Researcher: The target is an EfeO-type cupredoxin-like domain-containing protein, with this sequence: MIQKMLWIALAAIALLAGNALAQNSGTVTIALAARNSAFDRETITVPAGARVIIHFENRDRIPHNVSVYENGRAVKVIYYGRIINGLQDVQYEFTAPAQPGTHFFRCDLHPRGMIGDFVVE

The starting nanobody is: QVQLQESGGGLEQPGGSLRLSCATSGVNFNAYLMGWYRQAPGKQRELVATFVIFGNIYYADFVEGRFTISRDNAKNTVYLQMNGLRPEDTAVYYCHAQTLFRDDDDDGDYWGQGTQVTVSS

Folding the sequences together gives this model.
């Protein structure tokens, strides 16, 4: 009887901990800029499940965007950021993946030269 | 191997129309970002119009609704319909293909030879 009640209590604690983590992922605000067809950081790191806000400033006179993609056998779009014209800024908002992993972000117009790591912890 | 060949340029009067074609080989339109750039003498090459993810299309602001990008998958051809031509549209127009996602085995950045569009003043 005591061992059975202990196992039930452990299972309940695990469920509450899981829910608390999801509820407390919070919001992360990232400042990101483009200049000379390059981002001003190579890595974005966010908590799993976080509400991500990227304040993207385009300091070039040519258009750019920021999109986020899941690494894997079949590459999937996490977030498509609309393309903005030169010398403009935008706020992108999305939910980070629920599972930790290393993914990537890029400008879709410059996928070879404007790419960085999008790390979910 | 990706090959791109433009045609359809020429001399036009203001207000006139031209239809540019880009014949492609080695391009899977689901795996490549296809677009048109232009370069006037003494200017940097600039994006005119391009397909983006989710079936969306980007047009530069200077297009002002005058140009339409399209494609024919059965003919492996991308088009730029240019209406309401202006002297400022005078440039070499380039077809461009790049991989939608980075691939270790594919540099993913291909240009045609260009086709001259000249609009008389």
């Amino acid at each position: 009887m005591i061992q059975k009640m202990l196992w039930i209590a452990l299972a309940a604690i695990a469920l509450l901990a899981g829910n608390a983590l999801a509820q407390n992922s919070g919001t992360v605000t990232i400042a990101l800029a483009a200049r000379n067809s390059a981002f001003d950081r190579e890595t974005i790191t966010v908590p799993a499940g976080a509400r991500v806000i990227i304040h993207f400033e385009n300091r070039d006179r040519i258009p750019h965007n920021v999109s986020v993609y899941e690494n894997g056998r079949a590459v999937k779009v996490i977030y498509y950021g609309r393309i903005i014209n030169g010398l403009q800024d935008v706020q992108y908002e999305f939910t980070a993946p629920a599972q930790p992993g290393t993914h990537f972000f890029r400008c879709d117009l410059h996928p070879r030269g404007m790419i960085g790591d999008f790390v979910v912890e | 191997q990706v090959q791109l060949q433009e045609s359809g340029g020429g001399l036009e009067q203001p207000g006139g129309s031209l239809r540019l074609s880009c014949a492609t080989s080695g391009v899977n339109f689901n795996a490549y970002l296809m677009g048109w750039y232009r370069q006037a003498p003494g200017k940097q090459r600039e994006l005119v119009a391009t397909f983006v993810i989710f079936g969306n299309i980007y047009y530069a602001d200077f297009v002002e609704g005058r140009f339409t990008i399209s494609r024919d998958n059965a003919k492996n051809t991308v088009y730029l319909q240019m209406n309401g031509l202006r002297p400022e549209d005078t440039a070499v127009y380039y077809c461009h293909a790049q991989t939608l996602f980075r691939d270790d085995d594919d540099d993913g950045d291909y240009w045609g030879q260009g086709t001259q569009v000249t609009v008389s003043s």

Modeller: All structures and outcomes described here are computational predictions, not experimental measurements.

Researcher: What happens with Leu100→Glu and Phe101→Tyr in the binder's CDR3?

Modeller: The modelled interface deteriorates sharply, so the parent sequence stays. In the parent, Leu100 hydrogen-bonds through its backbone to target Arg106, and Phe101 rests against target Tyr69 and Val75. The mutant cannot be placed reliably, so its contacts cannot show whether the new charge or the added hydroxyl is responsible.

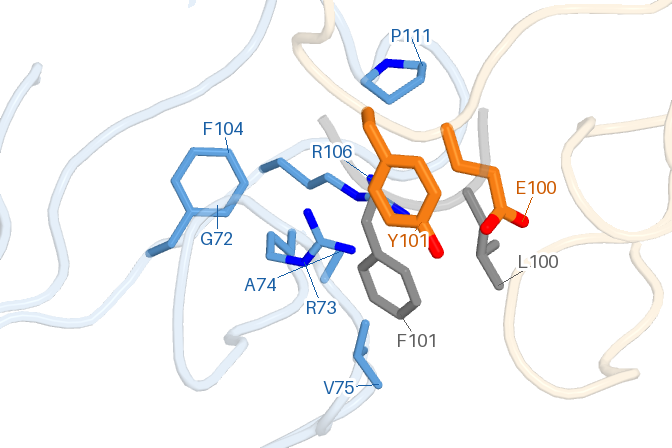
Leu100→Glu and Phe101→Tyr near target Val75 and Arg106, with old side chains gray, new ones orange and target residues blue. Here and below, any dashes link polar atoms that lie close in one sampled model; some don't hold up in repeat predictions, and the text doesn't count them.

Researcher: What about Val52→Phe in CDR2?

Modeller: This mutant is a poorer predicted binder and is dropped. Valine only grazes target Tyr80 and Ile83, whereas phenylalanine presses against Ile83 and Asp108. However, binder Gln98 loses its hydrogen bond to the backbone of target Leu109, and binder Arg102 leaves target Ile115. The larger ring may make room for itself by displacing CDR3.

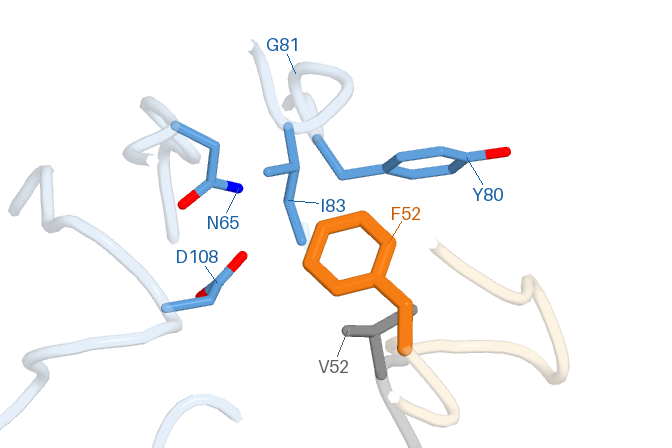
Val52→Phe beside target Tyr80, Ile83 and Asp108.

Researcher: And Leu33→Gln in CDR1 with Arg102→Asn in CDR3?

Modeller: Predicted affinity rises, and this becomes the parent sequence. Leu33 hardly reaches target Asp108 and Leu109, but glutamine hydrogen-bonds to the Asp108 backbone. Arg102 lies against target Ile115, while Asn102 meets target Phe104, hydrogen-bonds to Arg106 and the backbones of Gly72 and Pro111, and pairs backbone to backbone with Arg73. Amides both donate and accept hydrogen bonds, which plausibly suits these loops, though neither replacement can be credited alone.

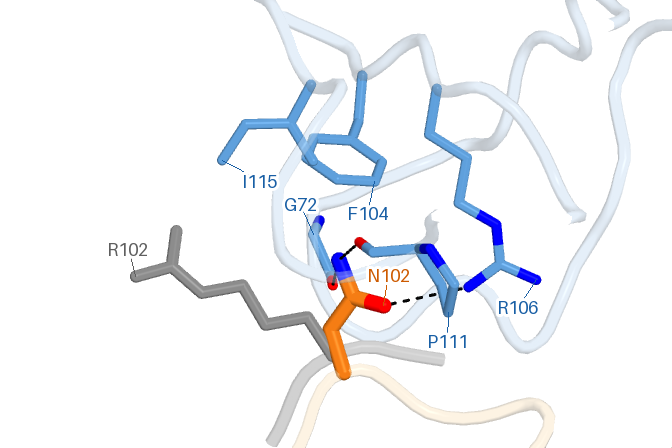
Arg102→Asn among target Gly72, Phe104, Arg106, Pro111 and Ile115.

Researcher: How do Gln98→Glu and Asn102→Leu, both in CDR3, fare?

Modeller: They come out far behind in the prediction, and neither is kept. Either residue at 98 sits against target Pro111. Leu102 touches target Gly72, Phe104, Arg112 and Ile115, but the asparagine's hydrogen-bond network gives way to a backbone pairing with Gly72. Binder Phe101 also gains contact with target Arg73 and Ala74. Extra packing probably cannot replace that network, although the new charge at 98 may contribute.

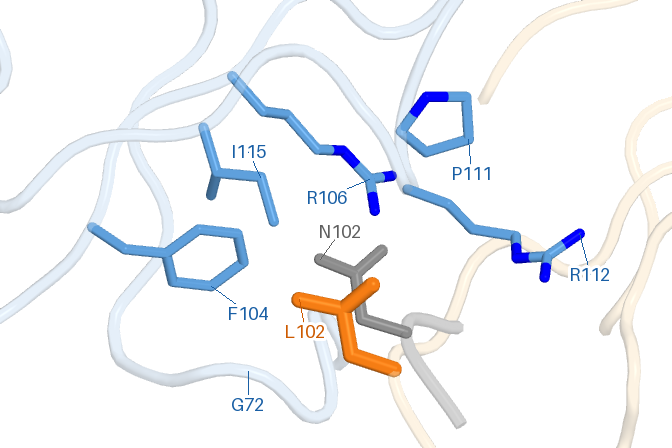
Asn102→Leu with target Gly72, Phe104, Arg112 and Ile115.

Researcher: Further along CDR3, what do Asp107→Tyr and Gly108→Asp do?

Modeller: Predicted affinity is about unchanged, and the parent sequence stands. Tyr107 gives up the aspartate's salt bridge to target Arg112 but retains the backbone hydrogen bond. It also leans on target Pro111 and Arg112 and hydrogen-bonds to Arg106 and the Gly72 backbone. The binder's new Asp108 takes over the salt bridge, where glycine scarcely made contact, so the changes may offset each other.

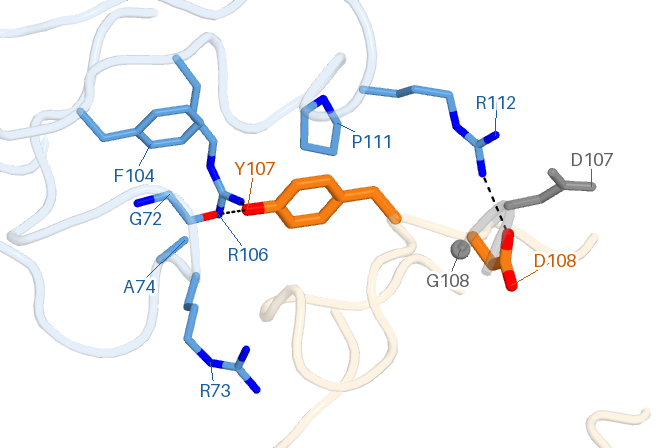
Asp107→Tyr and Gly108→Asp near target Gly72, Arg106, Pro111 and Arg112, with the old binder superimposed on the new pose.

Researcher: What of Tyr58→Leu in CDR2 with Asn102→Tyr?

Modeller: The calculation strongly disfavors the pair, which is discarded. Tyr58 lies against target Pro63 and Ile83 and hydrogen-bonds to Asn85. Leucine lacks its ring and hydroxyl, and tyrosine may be too large for the asparagine's site. Both explanations are tentative, because the mutant has no dependable binding geometry.

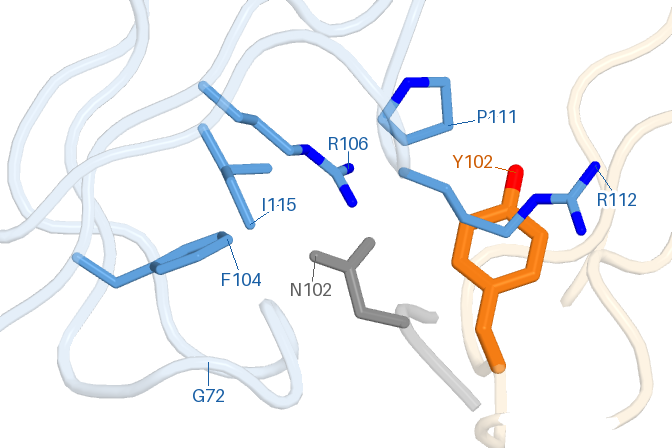
Asn102→Tyr overlaid on the parent's pose, near target Gly72, Phe104 and Arg106.

Researcher: And Ile53→Val in CDR2 with Leu100→Lys in CDR3?

Modeller: The modelled interface improves, and both enter the parent sequence. Ile53 contacts target Tyr69 and Tyr80. The smaller valine keeps Tyr80, while binder Phe54 picks up Tyr69. Lys100 makes the same backbone hydrogen bond to target Arg106 as leucine. CDR2 may settle better, or lysine may suit a position with no evident packing role, but the contacts do not distinguish these possibilities.

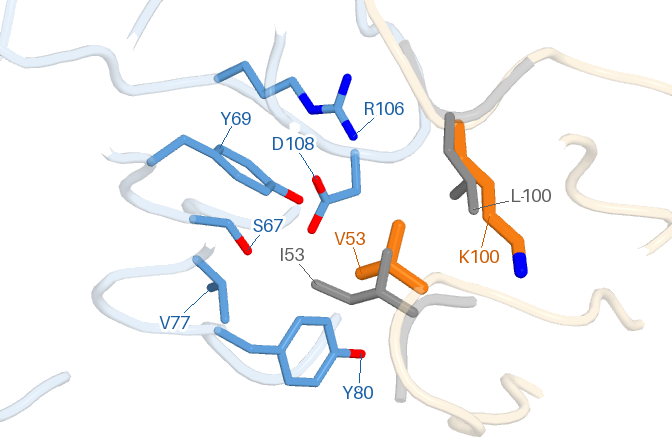
Ile53→Val and Leu100→Lys with target Tyr69, Tyr80 and Arg106.

Researcher: On this parent, what do Tyr58→Leu and Asn102→Tyr give?

Modeller: Predicted affinity falls steeply again, so the parent sequence is retained. Its Tyr58 contacts target Pro63, Ile83 and Asn85, and its Asn102 hydrogen-bonds to target Arg73, Arg106 and Pro111. With both replaced, no trustworthy placement emerges, suggesting that at least one is an anchor.

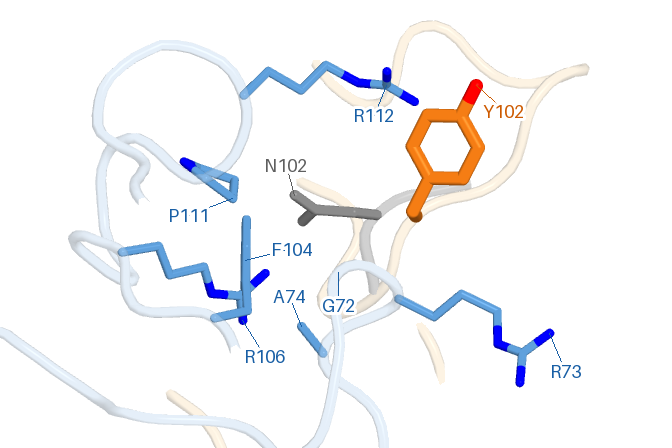
Asn102→Tyr superimposed on the parent's pose, beside target Arg73, Phe104, Arg106 and Pro111.

Researcher: What does Phe101→Asp do in CDR3?

Modeller: It comes out roughly level in the prediction and is not adopted. Aspartate still touches target Val75, and binder Asp103 gains a salt bridge to target Arg73. Either the ring matters little here, or that bridge compensates for its loss.

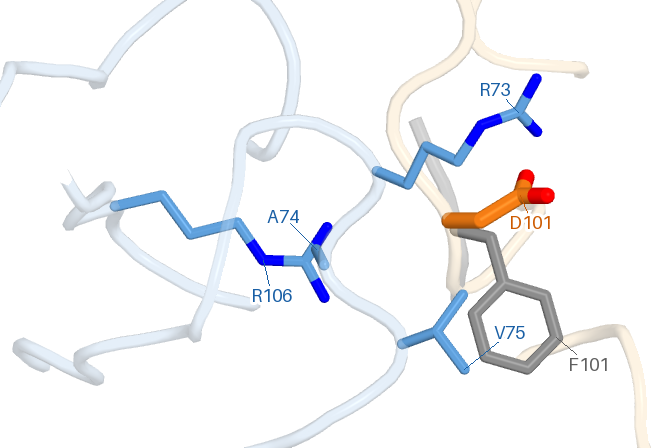
Phe101→Asp near target Arg73 and Val75.

Researcher: How about Tyr58→Lys with Asn102→Asp?

Modeller: This is a much poorer predicted binder and is set aside. Its position on the target is uncertain, so I can only infer why. Lysine lacks the flat ring that meets target Pro63 and Ile83. Aspartate has asparagine's shape, but its side chain cannot donate a hydrogen bond to a backbone carbonyl such as that of target Pro111. Either loss could matter.

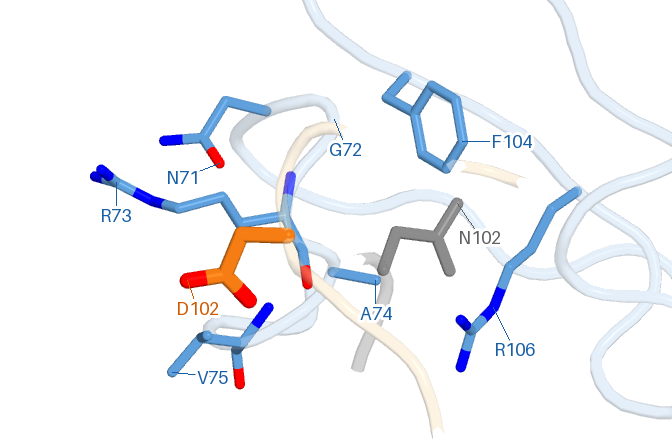
Asn102→Asp overlaid on the parent's pose, with target Gly72, Arg73, Phe104 and Arg106.

Researcher: And Phe101→Leu with Asp106→Tyr, both in CDR3?

Modeller: The modelled interface deteriorates, leaving the parent sequence in place. Leu101 keeps the contact with target Val75, but Tyr106 loses the backbone hydrogen bond to target Arg112 and finds no stable partner. Binder Asp103 and Gln98 lose their hydrogen bonds to target Arg112 and Leu109, respectively, and binder Phe54 leaves target Tyr69. Such scattered losses suggest that the loops shift.

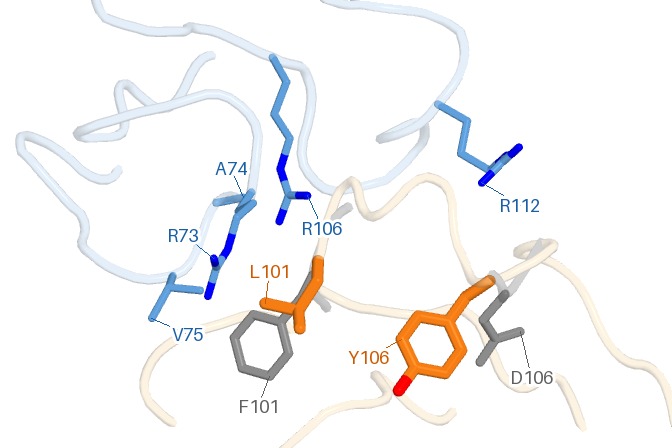
Phe101→Leu and Asp106→Tyr with target Val75 and Arg112.

Researcher: What about Phe54→Leu in CDR2?

Modeller: It comes out ahead in the prediction and becomes the parent sequence. Leucine gives up target Tyr69 but keeps Val77, while binder Val52 now nestles against target Tyr80 and binder Val53 against target Val77. The smaller side chain seems to let its neighbours close onto this hydrophobic patch.

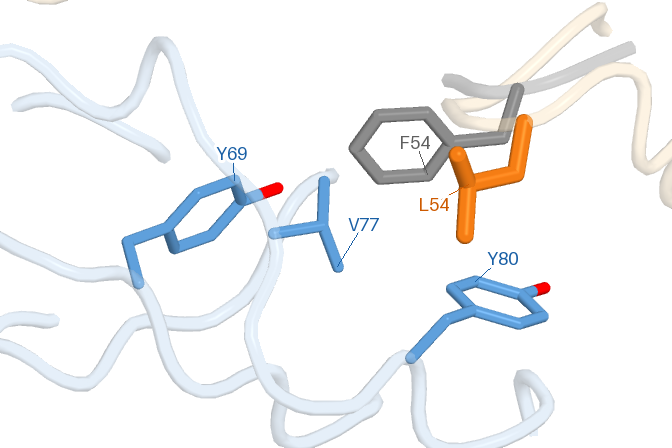
Phe54→Leu beside target Tyr69, Val77 and Tyr80.

Researcher: In the same loop, how do Val52→Leu and Asn56→Tyr fare?

Modeller: Predicted affinity falls sharply, and neither is carried forward. Val52 fits against target Tyr80 and Ile83, whereas leucine only brushes them and Leu109. Position 56 contacts Tyr80 either way. Binder Val53 loses target Val77 and binder Asn102 loses target Arg73, although binder Asp107 gains a salt bridge to target Arg112. As with phenylalanine, extra bulk at 52 may disturb the fit, but Tyr56 could share the blame.

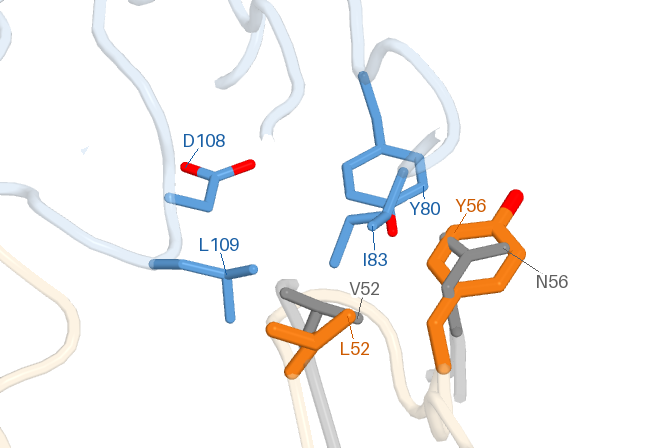
Val52→Leu and Asn56→Tyr near target Tyr80, Ile83 and Leu109.

Researcher: What does the CDR2 reversion Val53→Ile do?

Modeller: The calculation has no clear preference, so valine stays. Isoleucine keeps target Val77 and Tyr80 and adds Tyr69, while binder Asp107 gains a backbone hydrogen bond to target Arg112. These extra contacts bring no evident benefit, and either branched side chain appears acceptable.

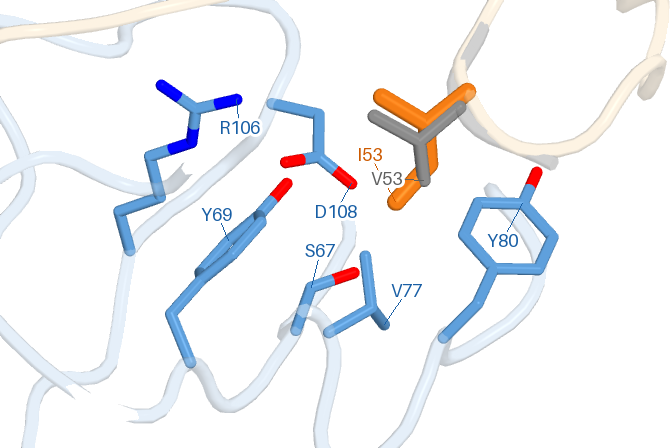
Val53→Ile with target Tyr69, Val77 and Tyr80.

Researcher: And Asp106→Glu in CDR3?

Modeller: Predicted binding holds about steady, and the parent sequence is kept. Glutamate loses the backbone hydrogen bond and only skims target Arg112, while binder Asn102 gains packing against target Pro111. That particular bond seems dispensable, at least with the charge preserved.

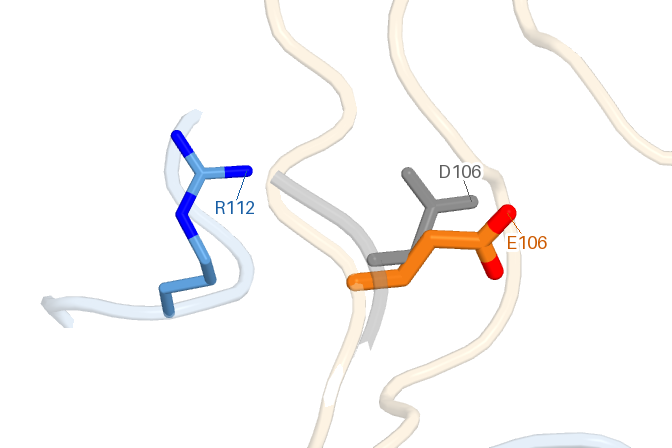
Asp106→Glu beside target Arg112.

Researcher: Which design is best overall?

Modeller: The one carrying Leu33→Gln, Ile53→Val, Phe54→Leu, Leu100→Lys and Arg102→Asn. It is a far better predicted binder than the start, with a confidently modelled interface. Its sequence is: QVQLQESGGGLEQPGGSLRLSCATSGVNFNAYQMGWYRQAPGKQRELVATFVVLGNIYYADFVEGRFTISRDNAKNTVYLQMNGLRPEDTAVYYCHAQTKFNDDDDDGDYWGQGTQVTVSS

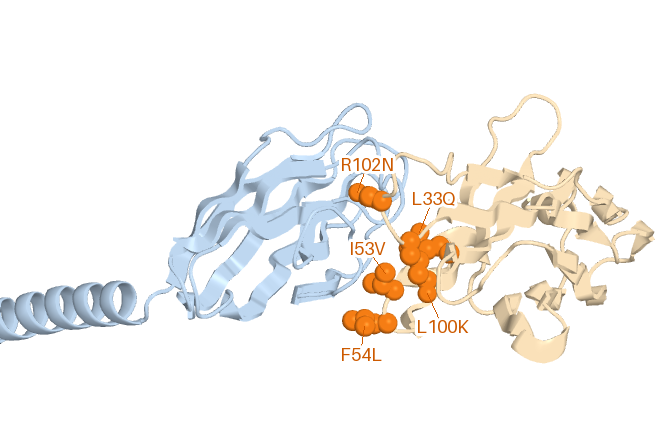
The final complex, with the target pale blue, the binder pale orange and side chains that differ from the start as orange spheres.

Researcher: What does this target want from a binder?

Modeller: The predictions favor compact hydrophobic CDR2 residues against target Val77, Tyr80 and Ile83: valine at 52, valine or isoleucine at 53, and leucine at 54. Binder Tyr58 supplies a ring for target Pro63 and Ile83 and a hydrogen bond to Asn85. Framework Leu47 meets target Pro63 and Leu109, and framework Asp61 hydrogen-bonds to Asn85, though neither is varied.

Elsewhere they favor amides that reach the target's backbone: binder Gln33 to Asp108, Gln98 to Leu109, and Asn102 to Gly72 and Pro111. Binder Lys100 bonds through its backbone to target Arg106, as Asp103 and Asp106 do to target Arg112. Position 101 tolerates aspartate, and 106 glutamate.

The predictions argue against enlarging residue 52. They also disfavor replacing Tyr58 or Asn102, putting glutamate at 98 or 100, or putting tyrosine at 56, 101 or 106, though these warnings all rest on paired replacements.